The target was a CdiI immunity protein domain-containing protein from Chryseobacterium, and the binder was an antibody Fv, numbered here sequentially along each chain.

Target sequence: MSFEKDFPRLVQFFGAYFPDADFEDLTDEEIVSEYVSKHKKYDNYQKIIQLIKDIEKLINNIDYYWEEVGDEANRYFENSQDALKWLNMIKKELEK

Starting design: VH: QVQLVQSGAEVKKPGASVKVSCKGSGYTFKDYFVHWVRQAPGQRLEWIGEIYPEKLLIKYNQKFKGRVTLTVDISASTAYMELSSLRSEDTAVYYCARQNGQEDTLQLDIWGQGTLVTVSS VL: DVVMTQSPLSLPVTPGEPASISCRSSQSLVDDFGNTELNWYLQKPGQSPQLLIYGGSNRFSGVPDRFSGSGSGTDFTLKISRVEAEDVGVYYCMQNSNGVVTFGQGTKVEIK

Predicted structure:
Amino acid sequence: MSFEKDFPRLVQFFGAYFPDADFEDLTDEEIVSEYVSKHKKYDNYQKIIQLIKDIEKLINNIDYYWEEVGDEANRYFENSQDALKWLNMIKKELEK
Amino acid sequence: QVQLVQSGAEVKKPGASVKVSCKGSGYTFKDYFVHWVRQAPGQRLEWIGEIYPEKLLIKYNQKFKGRVTLTVDISASTAYMELSSLRSEDTAVYYCARQNGQEDTLQLDIWGQGTLVTVSS
Amino acid sequence: DVVMTQSPLSLPVTPGEPASISCRSSQSLVDDFGNTELNWYLQKPGQSPQLLIYGGSNRFSGVPDRFSGSGSGTDFTLKISRVEAEDVGVYYCMQNSNGVVTFGQGTKVEIK
Repeated sequence: MSFEKDFPRLVQFFGAYFPDADFEDLTDEEIVSEYVSKHKKYDNYQKIIQLIKDIEKLINNIDYYWEEVGDEANRYFENSQDALKWLNMIKKELEK
Repeated sequence: QVQLVQSGAEVKKPGASVKVSCKGSGYTFKDYFVHWVRQAPGQRLEWIGEIYPEKLLIKYNQKFKGRVTLTVDISASTAYMELSSLRSEDTAVYYCARQNGQEDTLQLDIWGQGTLVTVSS
Repeated sequence: DVVMTQSPLSLPVTPGEPASISCRSSQSLVDDFGNTELNWYLQKPGQSPQLLIYGGSNRFSGVPDRFSGSGSGTDFTLKISRVEAEDVGVYYCMQNSNGVVTFGQGTKVEIK
């Protein structure tokens, strides 16, 4: 029923890494790039792969969840296509 | 139903190699990490390594690096663990286990039945 | 590597009574998100291991509520509120911090 129940790993990721942007000097791309660099340093791809698969599932259902994505990531999205664009950027950075 | 079925028991001489198979069914095999864990008689569980089939991402316990090779055949939904230069202390039950992809912490939720490998001279 | 130390190593119990198993890690198992990377497994006689508890305190699907996990940082406990005959076997804690998996020595629970 809830986004948290369906995507618990993404809720944790968004909550930890996408707080209010007013406190950060980093772009969203840079935030994800730092996350990837942290896990690659330890040759630990498991969390990155798991996030990518969650995002793929979310993208396939974005019309249903896009408002909750905005709430969890502290981002305003005007519509589901806006959220989709943002999620595709996140996925692209995770795949680097 | 989700299950992992392993190949049968093996008896080997020191210096030989063994290759254990692990066939997954009831789920999309390529989408889940497979782990290998062994248990020598009366000893604790010991992690050997992991493989992610879709992207062939592999990590070994450093203790076994150089002697162990993890591979997969996605079309057969089967993972393989090969251990070379066998010694008597490699006598153990070898398990494969699937990592649950639904949670943020590592969970080995489905285990194979185990394969006894006996190394004796 | 992170060293996992269990106590006791042997735990004879009377059915219906509680049991408690300790697991201590050489480093904190809490990640950047506050998740605890500790699991508990049971290996019943002649069987493969089975997952009981993940994330320090979460029961895996189908695990009876008499099993509970607690602890923080480096000290963890598995409790069985009322031991049943089917609970015999070896209990292992497991950690996966830094992408490397290690297990405790195991605690053999048996009916006395």

The starting design sat on a mostly helical face of the target. Heavy-chain F33, E50 and Q99 gathered around target Q46, while heavy-chain Y52, K55 and L57 covered target I49. The CDR-H3 backbone hydrogen-bonded to target R9 and K47. In CDR-L1, light-chain D31, D32 and E37 formed salt bridges with target K38 or K47, and light-chain F33 lay against target F13 and Y35.

All structures and outcomes here were computed, and none was confirmed by experiment.

## Variant 1: two amides to acids

Heavy-chain Q102E with light-chain N35D gave a predicted loss against the start. Light-chain N35 had hydrogen-bonded to target Q12, while heavy-chain Q102 only grazed target R9. The variant could not be placed reliably, so its contacts were unknown. More negative charge in two already acidic loops may have been unfavorable.

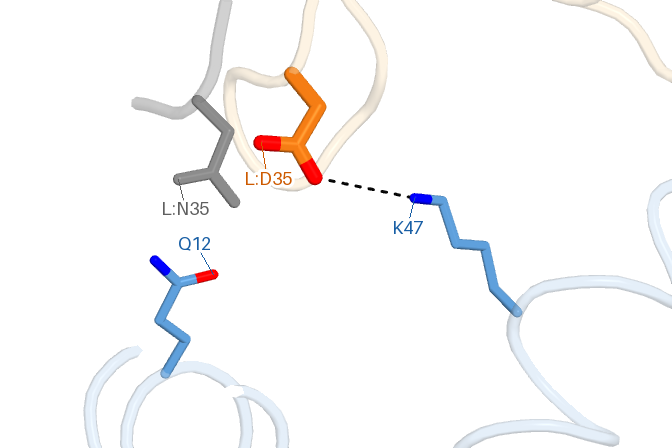
Light-chain N35D, with the old side chain in gray, the new one in orange, and target Q12 and K47 in blue. Only one of the repeated predictions is pictured each time, with dashes for its possible hydrogen bonds; the text goes by what most predictions agree on, which may be fewer bonds.

## Variant 2: a hydroxyl and a charge reversal

Heavy-chain F33Y/E54R came out behind the start in the prediction. Heavy-chain F33, in CDR-H1, had rested on target Q46, whereas heavy-chain E54, in CDR-H2, had no stable partner. The added hydroxyl might have crowded the site, but without a dependable pose neither edit could be blamed.

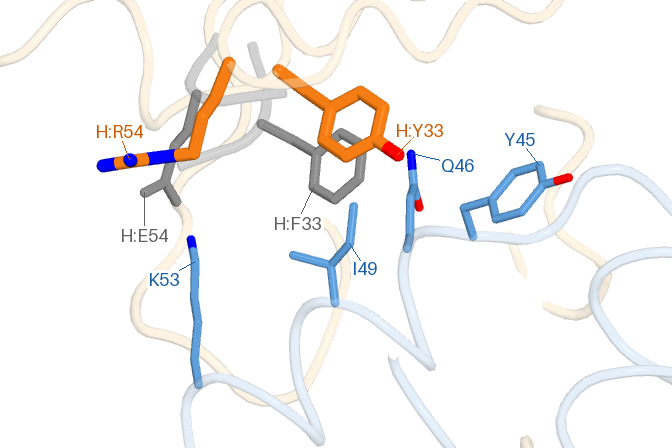
Heavy-chain F33Y/E54R with target Y45, Q46, I49 and K53.

## Variant 3: a phenylalanine in each chain

The variant carrying heavy-chain F33E and light-chain F33L was predicted to bind worse than the start. It gave up the heavy-chain ring on target Q46 and the light-chain ring on target F13 and Y35. Lost aromatic packing was a plausible cause, though the new arrangement was too uncertain to read.

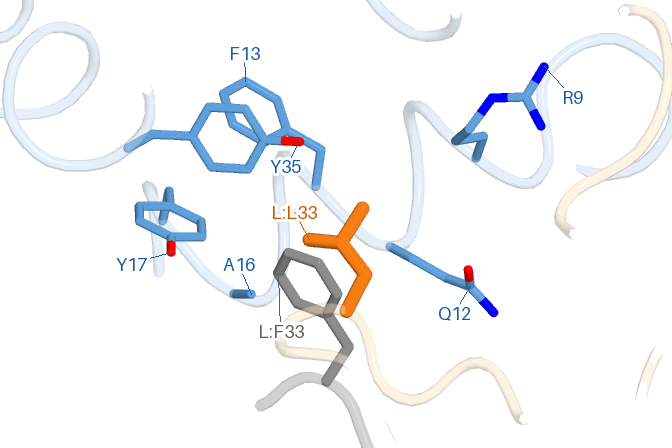
Light-chain F33L with target residues including F13, Y17 and Y35.

## Variant 4: valine in CDR-H3

Heavy-chain D104V produced a large predicted gain and became the running best. The aspartate had contributed only a backbone hydrogen bond to target K47. Valine kept that bond and also packed against target P8, R9 and Q12, while light-chain D32 picked up a hydrogen bond to target Y17.

As the only edit, valine earned the credit. A proline ring and the carbon stems of arginine and glutamine offer nonpolar surface, which probably suited it better than a carboxylate that is costly to strip of water.

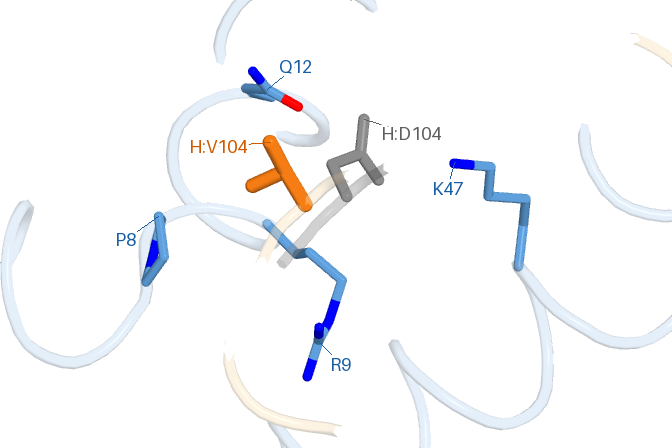
Heavy-chain D104V with target P8, R9, Q12 and K47.

## Variant 5: side-chain shape in three loops

Heavy-chain L57A/L106I with light-chain N35Y was expected to be a weaker binder than the running best. Heavy-chain A57 touched target Y45 where leucine had covered I49, and heavy-chain I106 made fuller contact with target Q46. Light-chain Y35 packed on target P8 and Q12 but gave up the hydrogen bond to Q12. Hydrogen bonds to target R9 and Y17 also disappeared, and these losses may have outweighed the new contacts, including those CDR-L1 made with target H39 and K47.

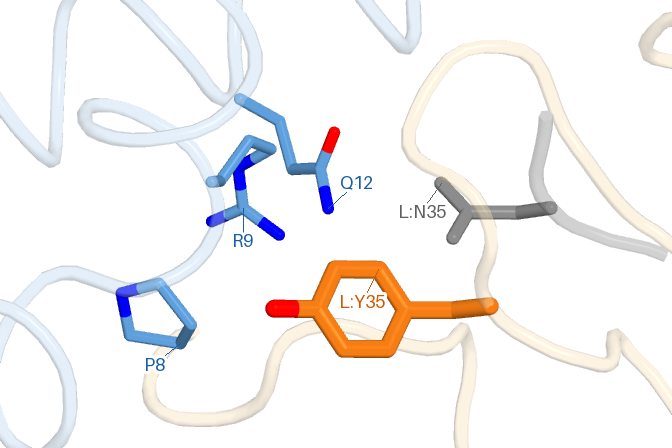
Light-chain N35Y with target P8, R9 and Q12.

## Variant 6: tryptophan and proline

Heavy-chain F33W/E54P left predicted binding essentially unchanged and was not kept. Tryptophan reached beyond target Q46 to I49 and Q50, while proline, like the glutamate before it, found no lasting contact. Heavy-chain E50 lost its packing on target Q46, and heavy-chain K59 its hydrogen bond to the target Y42 backbone, perhaps offsetting the larger ring.

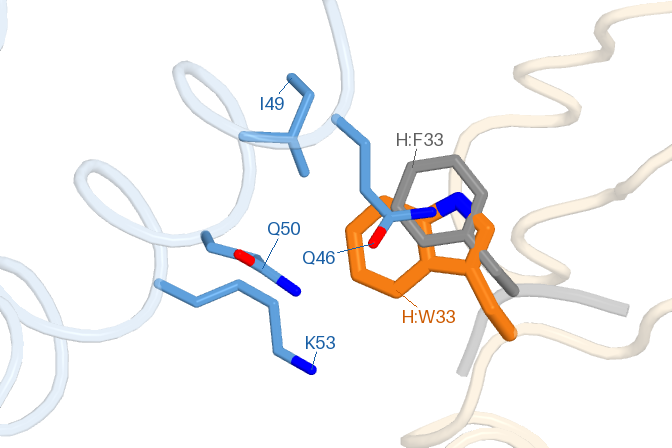
Heavy-chain F33W with target Q46, I49, Q50 and K53.

## Variant 7: two larger side chains

Combining heavy-chain E50Y with light-chain G99R brought a large predicted loss. Heavy-chain E50, in CDR-H2, had packed on and hydrogen-bonded to target Q46, and light-chain G99, in CDR-L3, had just brushed target N44. No trustworthy pose emerged, so crowding by the bulkier residues was only a possible explanation.

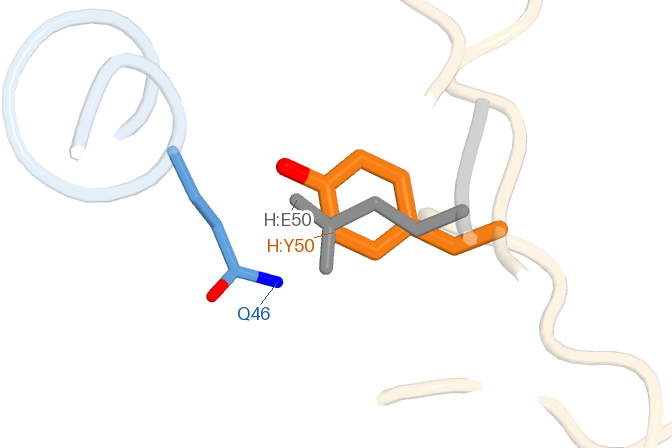
Heavy-chain E50Y with target Q46.

## Variant 8: one acid removed, one lengthened

Heavy-chain E50L with light-chain D32E came out far ahead in the prediction, and both edits joined the running best. Light-chain E32 kept the salt bridge to target K38 and the hydrogen bond to Y17. One carbon longer than aspartate, it also packed on target Y17 and hydrogen-bonded to H39.

Heavy-chain L50 scarcely reached target Q46, which lost its hydrogen bonds from heavy-chain positions 50 and 99. Heavy-chain K59 traded its bond to target Y42 for a salt bridge with D43, and light-chain D31 lost its bridge to target K47. Either the longer reach in CDR-L1 or the removal of an interface charge in CDR-H2 could have helped, but the two were not separated.

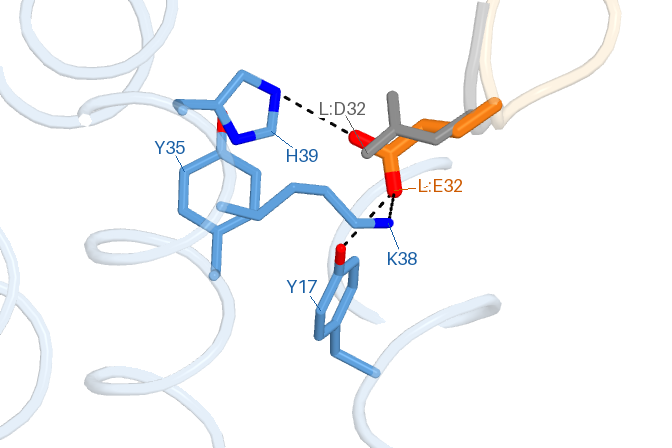
Light-chain D32E with target Y17, Y35, K38 and H39.

## Variant 9: three shorter side chains

Heavy-chain E54D/Q102D with light-chain N35S was predicted to bind far worse than the running best. Heavy-chain E54 had by now formed a salt bridge with target K53, which the shorter aspartate hardly reached. Heavy-chain D102 stayed peripheral, and light-chain S35 preserved the hydrogen bond to target Q12. The missing bridge may have contributed, but the contacts did not explain so large a drop.

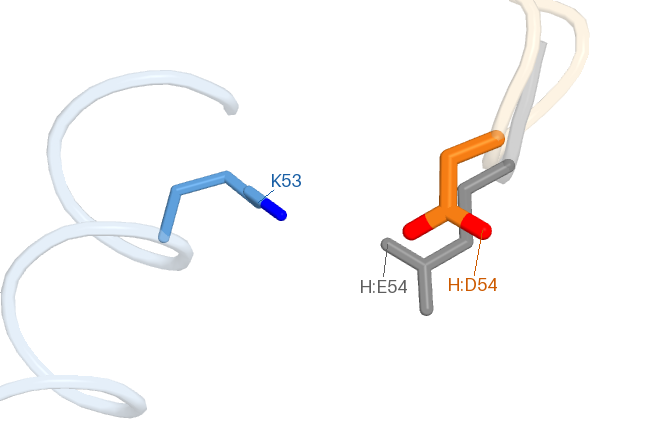
Heavy-chain E54D with target K53.

## Variant 10: lysine to arginine

Heavy-chain K55R came out level with the running best in the prediction and was set aside. Lysine had lain against target I49, whereas arginine formed salt bridges with target E56 and E95. Exposed charge pairs compete with water, so they may have been worth no more than the packing they replaced.

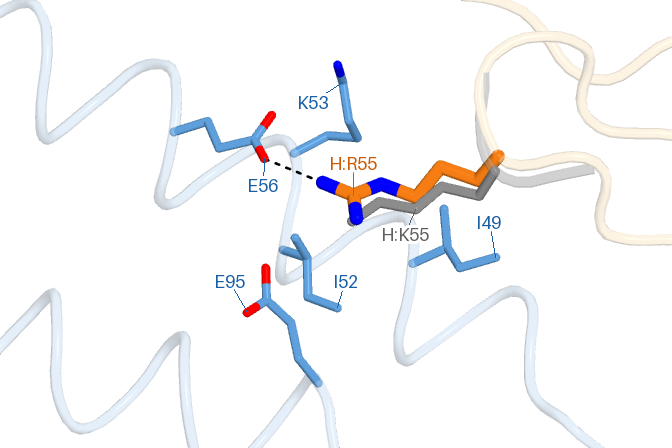
Heavy-chain K55R with target residues including I49, E56 and E95.

## Variant 11: all three heavy-chain loops

Heavy-chain D31G/K55R/Q99L was expected to be a stronger binder and became the running best. Heavy-chain G31 replaced a salt bridge to target K53 with a backbone hydrogen bond, and heavy-chain R55 left target I49 to pair with E95. Heavy-chain L99 packed on target Q46, where glutamine had only skimmed Q50.

Target Q46 also gained packing from heavy-chain L50 and a hydrogen bond from heavy-chain H35, while heavy-chain F33 reached target Y45. Heavy-chain E54 lost both its bridge to target K53 and its close approach to the like-charged E56. Since the arginine alone had been neutral, a snugger fit around target Q46 was a reasonable explanation, though neither of the other edits was tested alone.

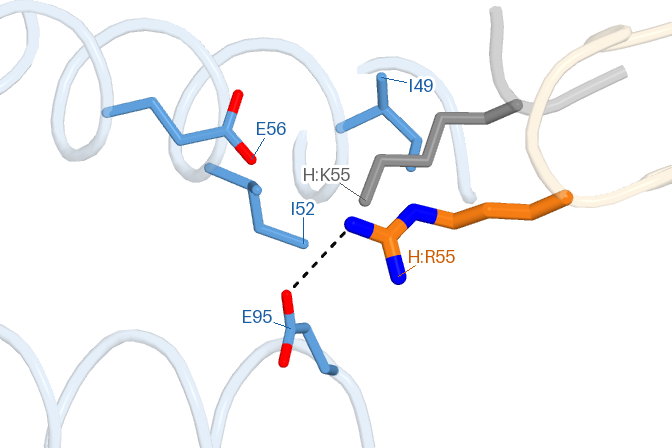
Heavy-chain K55R with target I49, I52, E56 and E95.

## Variant 12: valine in CDR-L3

Light-chain N98V made no appreciable difference to predicted binding and was not carried forward. Both side chains made only glancing contact with target Y42 and N44, which suggested that neither contributed much at this edge of the interface.

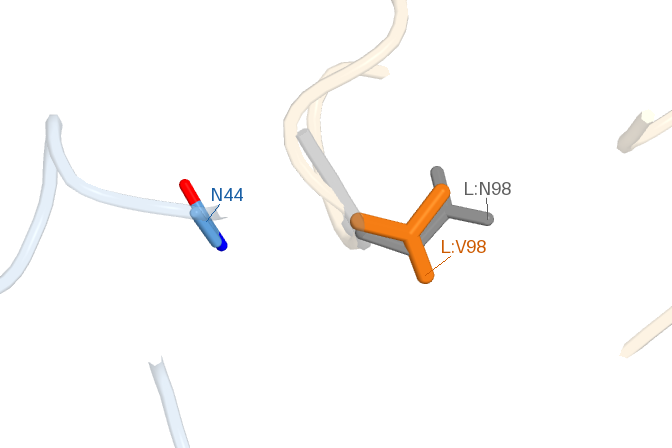
Light-chain N98V with target N44.

## Variant 13: smaller residues in both chains

Heavy-chain E103D with light-chain F33L/N96S fell far behind the running best in the prediction. Light-chain F33 had spread across target Q12, F13, A16 and Y17, but leucine held only Q12. Light-chain S96 lost the asparagine's hydrogen bond to target Q46, and heavy-chain F33 slipped off target Y45. Heavy-chain D103 retained the backbone bond to target R9, so the light-chain edits seemed the likelier causes.

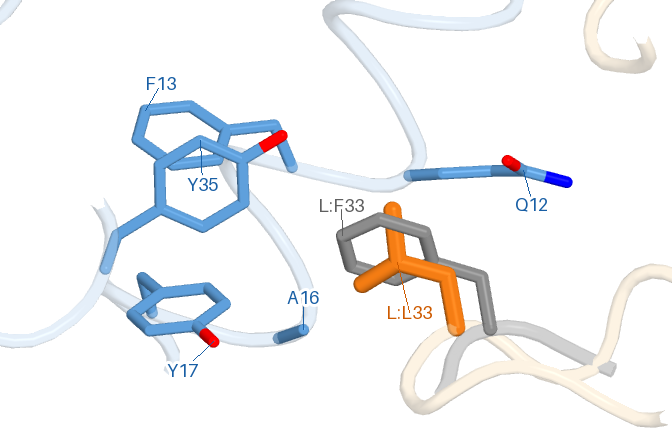
Light-chain F33L with target Q12, F13, A16, Y17 and Y35.

## Variant 14: a leucine in each CDR3

A predicted loss followed from heavy-chain G101L with light-chain N98L. Heavy-chain L101 kept the backbone bond to target R9, and light-chain L98 settled against target Y42. Heavy-chain K59 exchanged its bond to target Y42 for a bridge to D43, while heavy-chain F33 and L57 lost their packing on target Y45 and I49, respectively. Accommodating the leucines may have shifted the heavy chain on that nonpolar patch.

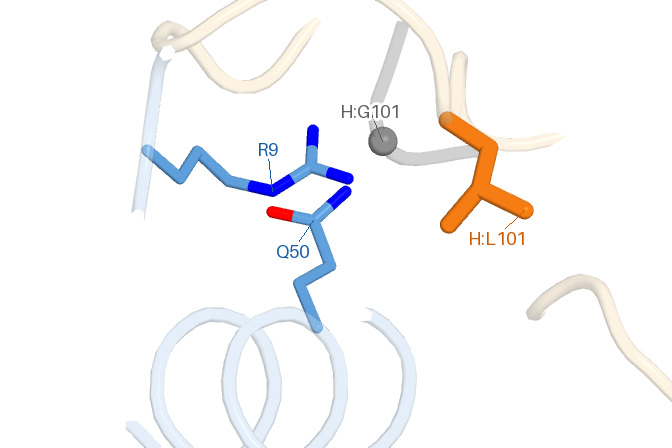
Heavy-chain G101L with target R9 and Q50.

## Variant 15: an acid and two leucines

Heavy-chain Y32E/G101L/V104L was predicted to bind worse than the running best. Heavy-chain E32 lost the tyrosine's faint contact with target K53. Heavy-chain L101 kept its backbone bond and added packing on target Q50, while heavy-chain L104 held target P8 and R9 but lost Q12. New polar contacts formed with target Q50 and E56, so the contacts gave no clear reason for the loss. CDR-H3 may have fitted better with flexible glycine and compact valine.

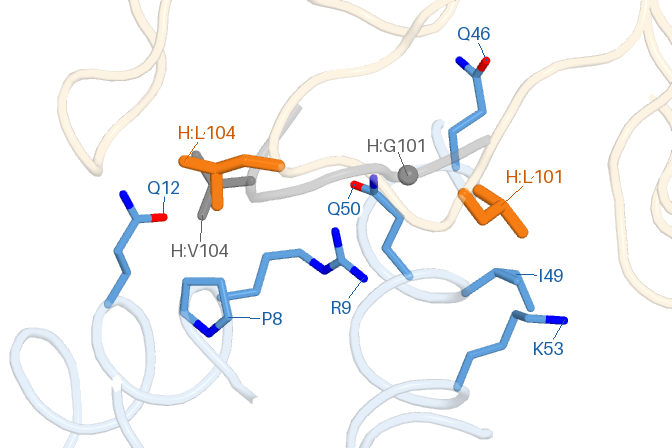
Heavy-chain G101L/V104L with target residues including P8, R9, Q12 and Q50.

## The final design

The overall best was variant 11, carrying heavy-chain D31G/E50L/K55R/Q99L/D104V and light-chain D32E. It was predicted to bind far better than the start, and its interface was modelled with confidence.

Final design: VH: QVQLVQSGAEVKKPGASVKVSCKGSGYTFKGYFVHWVRQAPGQRLEWIGLIYPERLLIKYNQKFKGRVTLTVDISASTAYMELSSLRSEDTAVYYCARLNGQEVTLQLDIWGQGTLVTVSS VL: DVVMTQSPLSLPVTPGEPASISCRSSQSLVDEFGNTELNWYLQKPGQSPQLLIYGGSNRFSGVPDRFSGSGSGTDFTLKISRVEAEDVGVYYCMQNSNGVVTFGQGTKVEIK

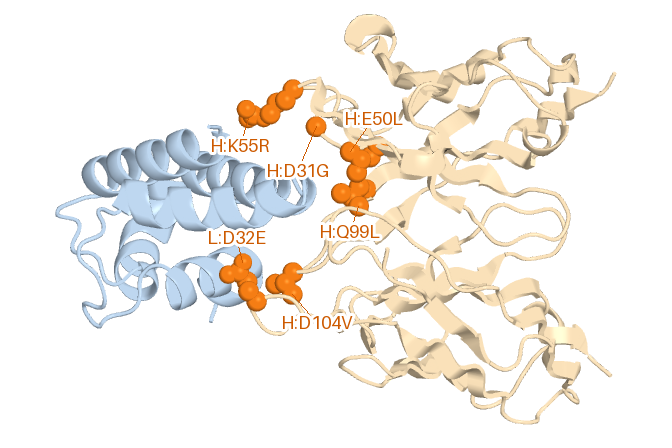
The final complex, with the target in pale blue, the binder in pale orange, and side chains that differ from the start as orange spheres.

## What this target wants

The predictions favored a compact nonpolar side chain at heavy-chain 104, against target P8, R9 and Q12. Valine there was the only gain traced to a single edit. Around target Q46, they favored nonpolar packing from heavy-chain F33, L50, L99 and L106, with hydrogen bonds from heavy-chain H35 and light-chain N96. Heavy-chain Y52 and L57 covered the neighboring patch at target Y45 and I49.

In CDR-L1, the favored pattern was glutamate at light-chain 32 for target Y17, K38 and H39, an aromatic ring at light-chain 33, asparagine at light-chain 35, and acids facing target K47.

The predictions argued against shrinking light-chain F33 or N96, replacing light-chain N35 or heavy-chain G101, and pairing tyrosine at heavy-chain 50 with arginine at light-chain 99, although all these warnings came from combined edits. Extra contacts were not enough in themselves, as new salt bridges from heavy-chain 55 alone brought no predicted gain.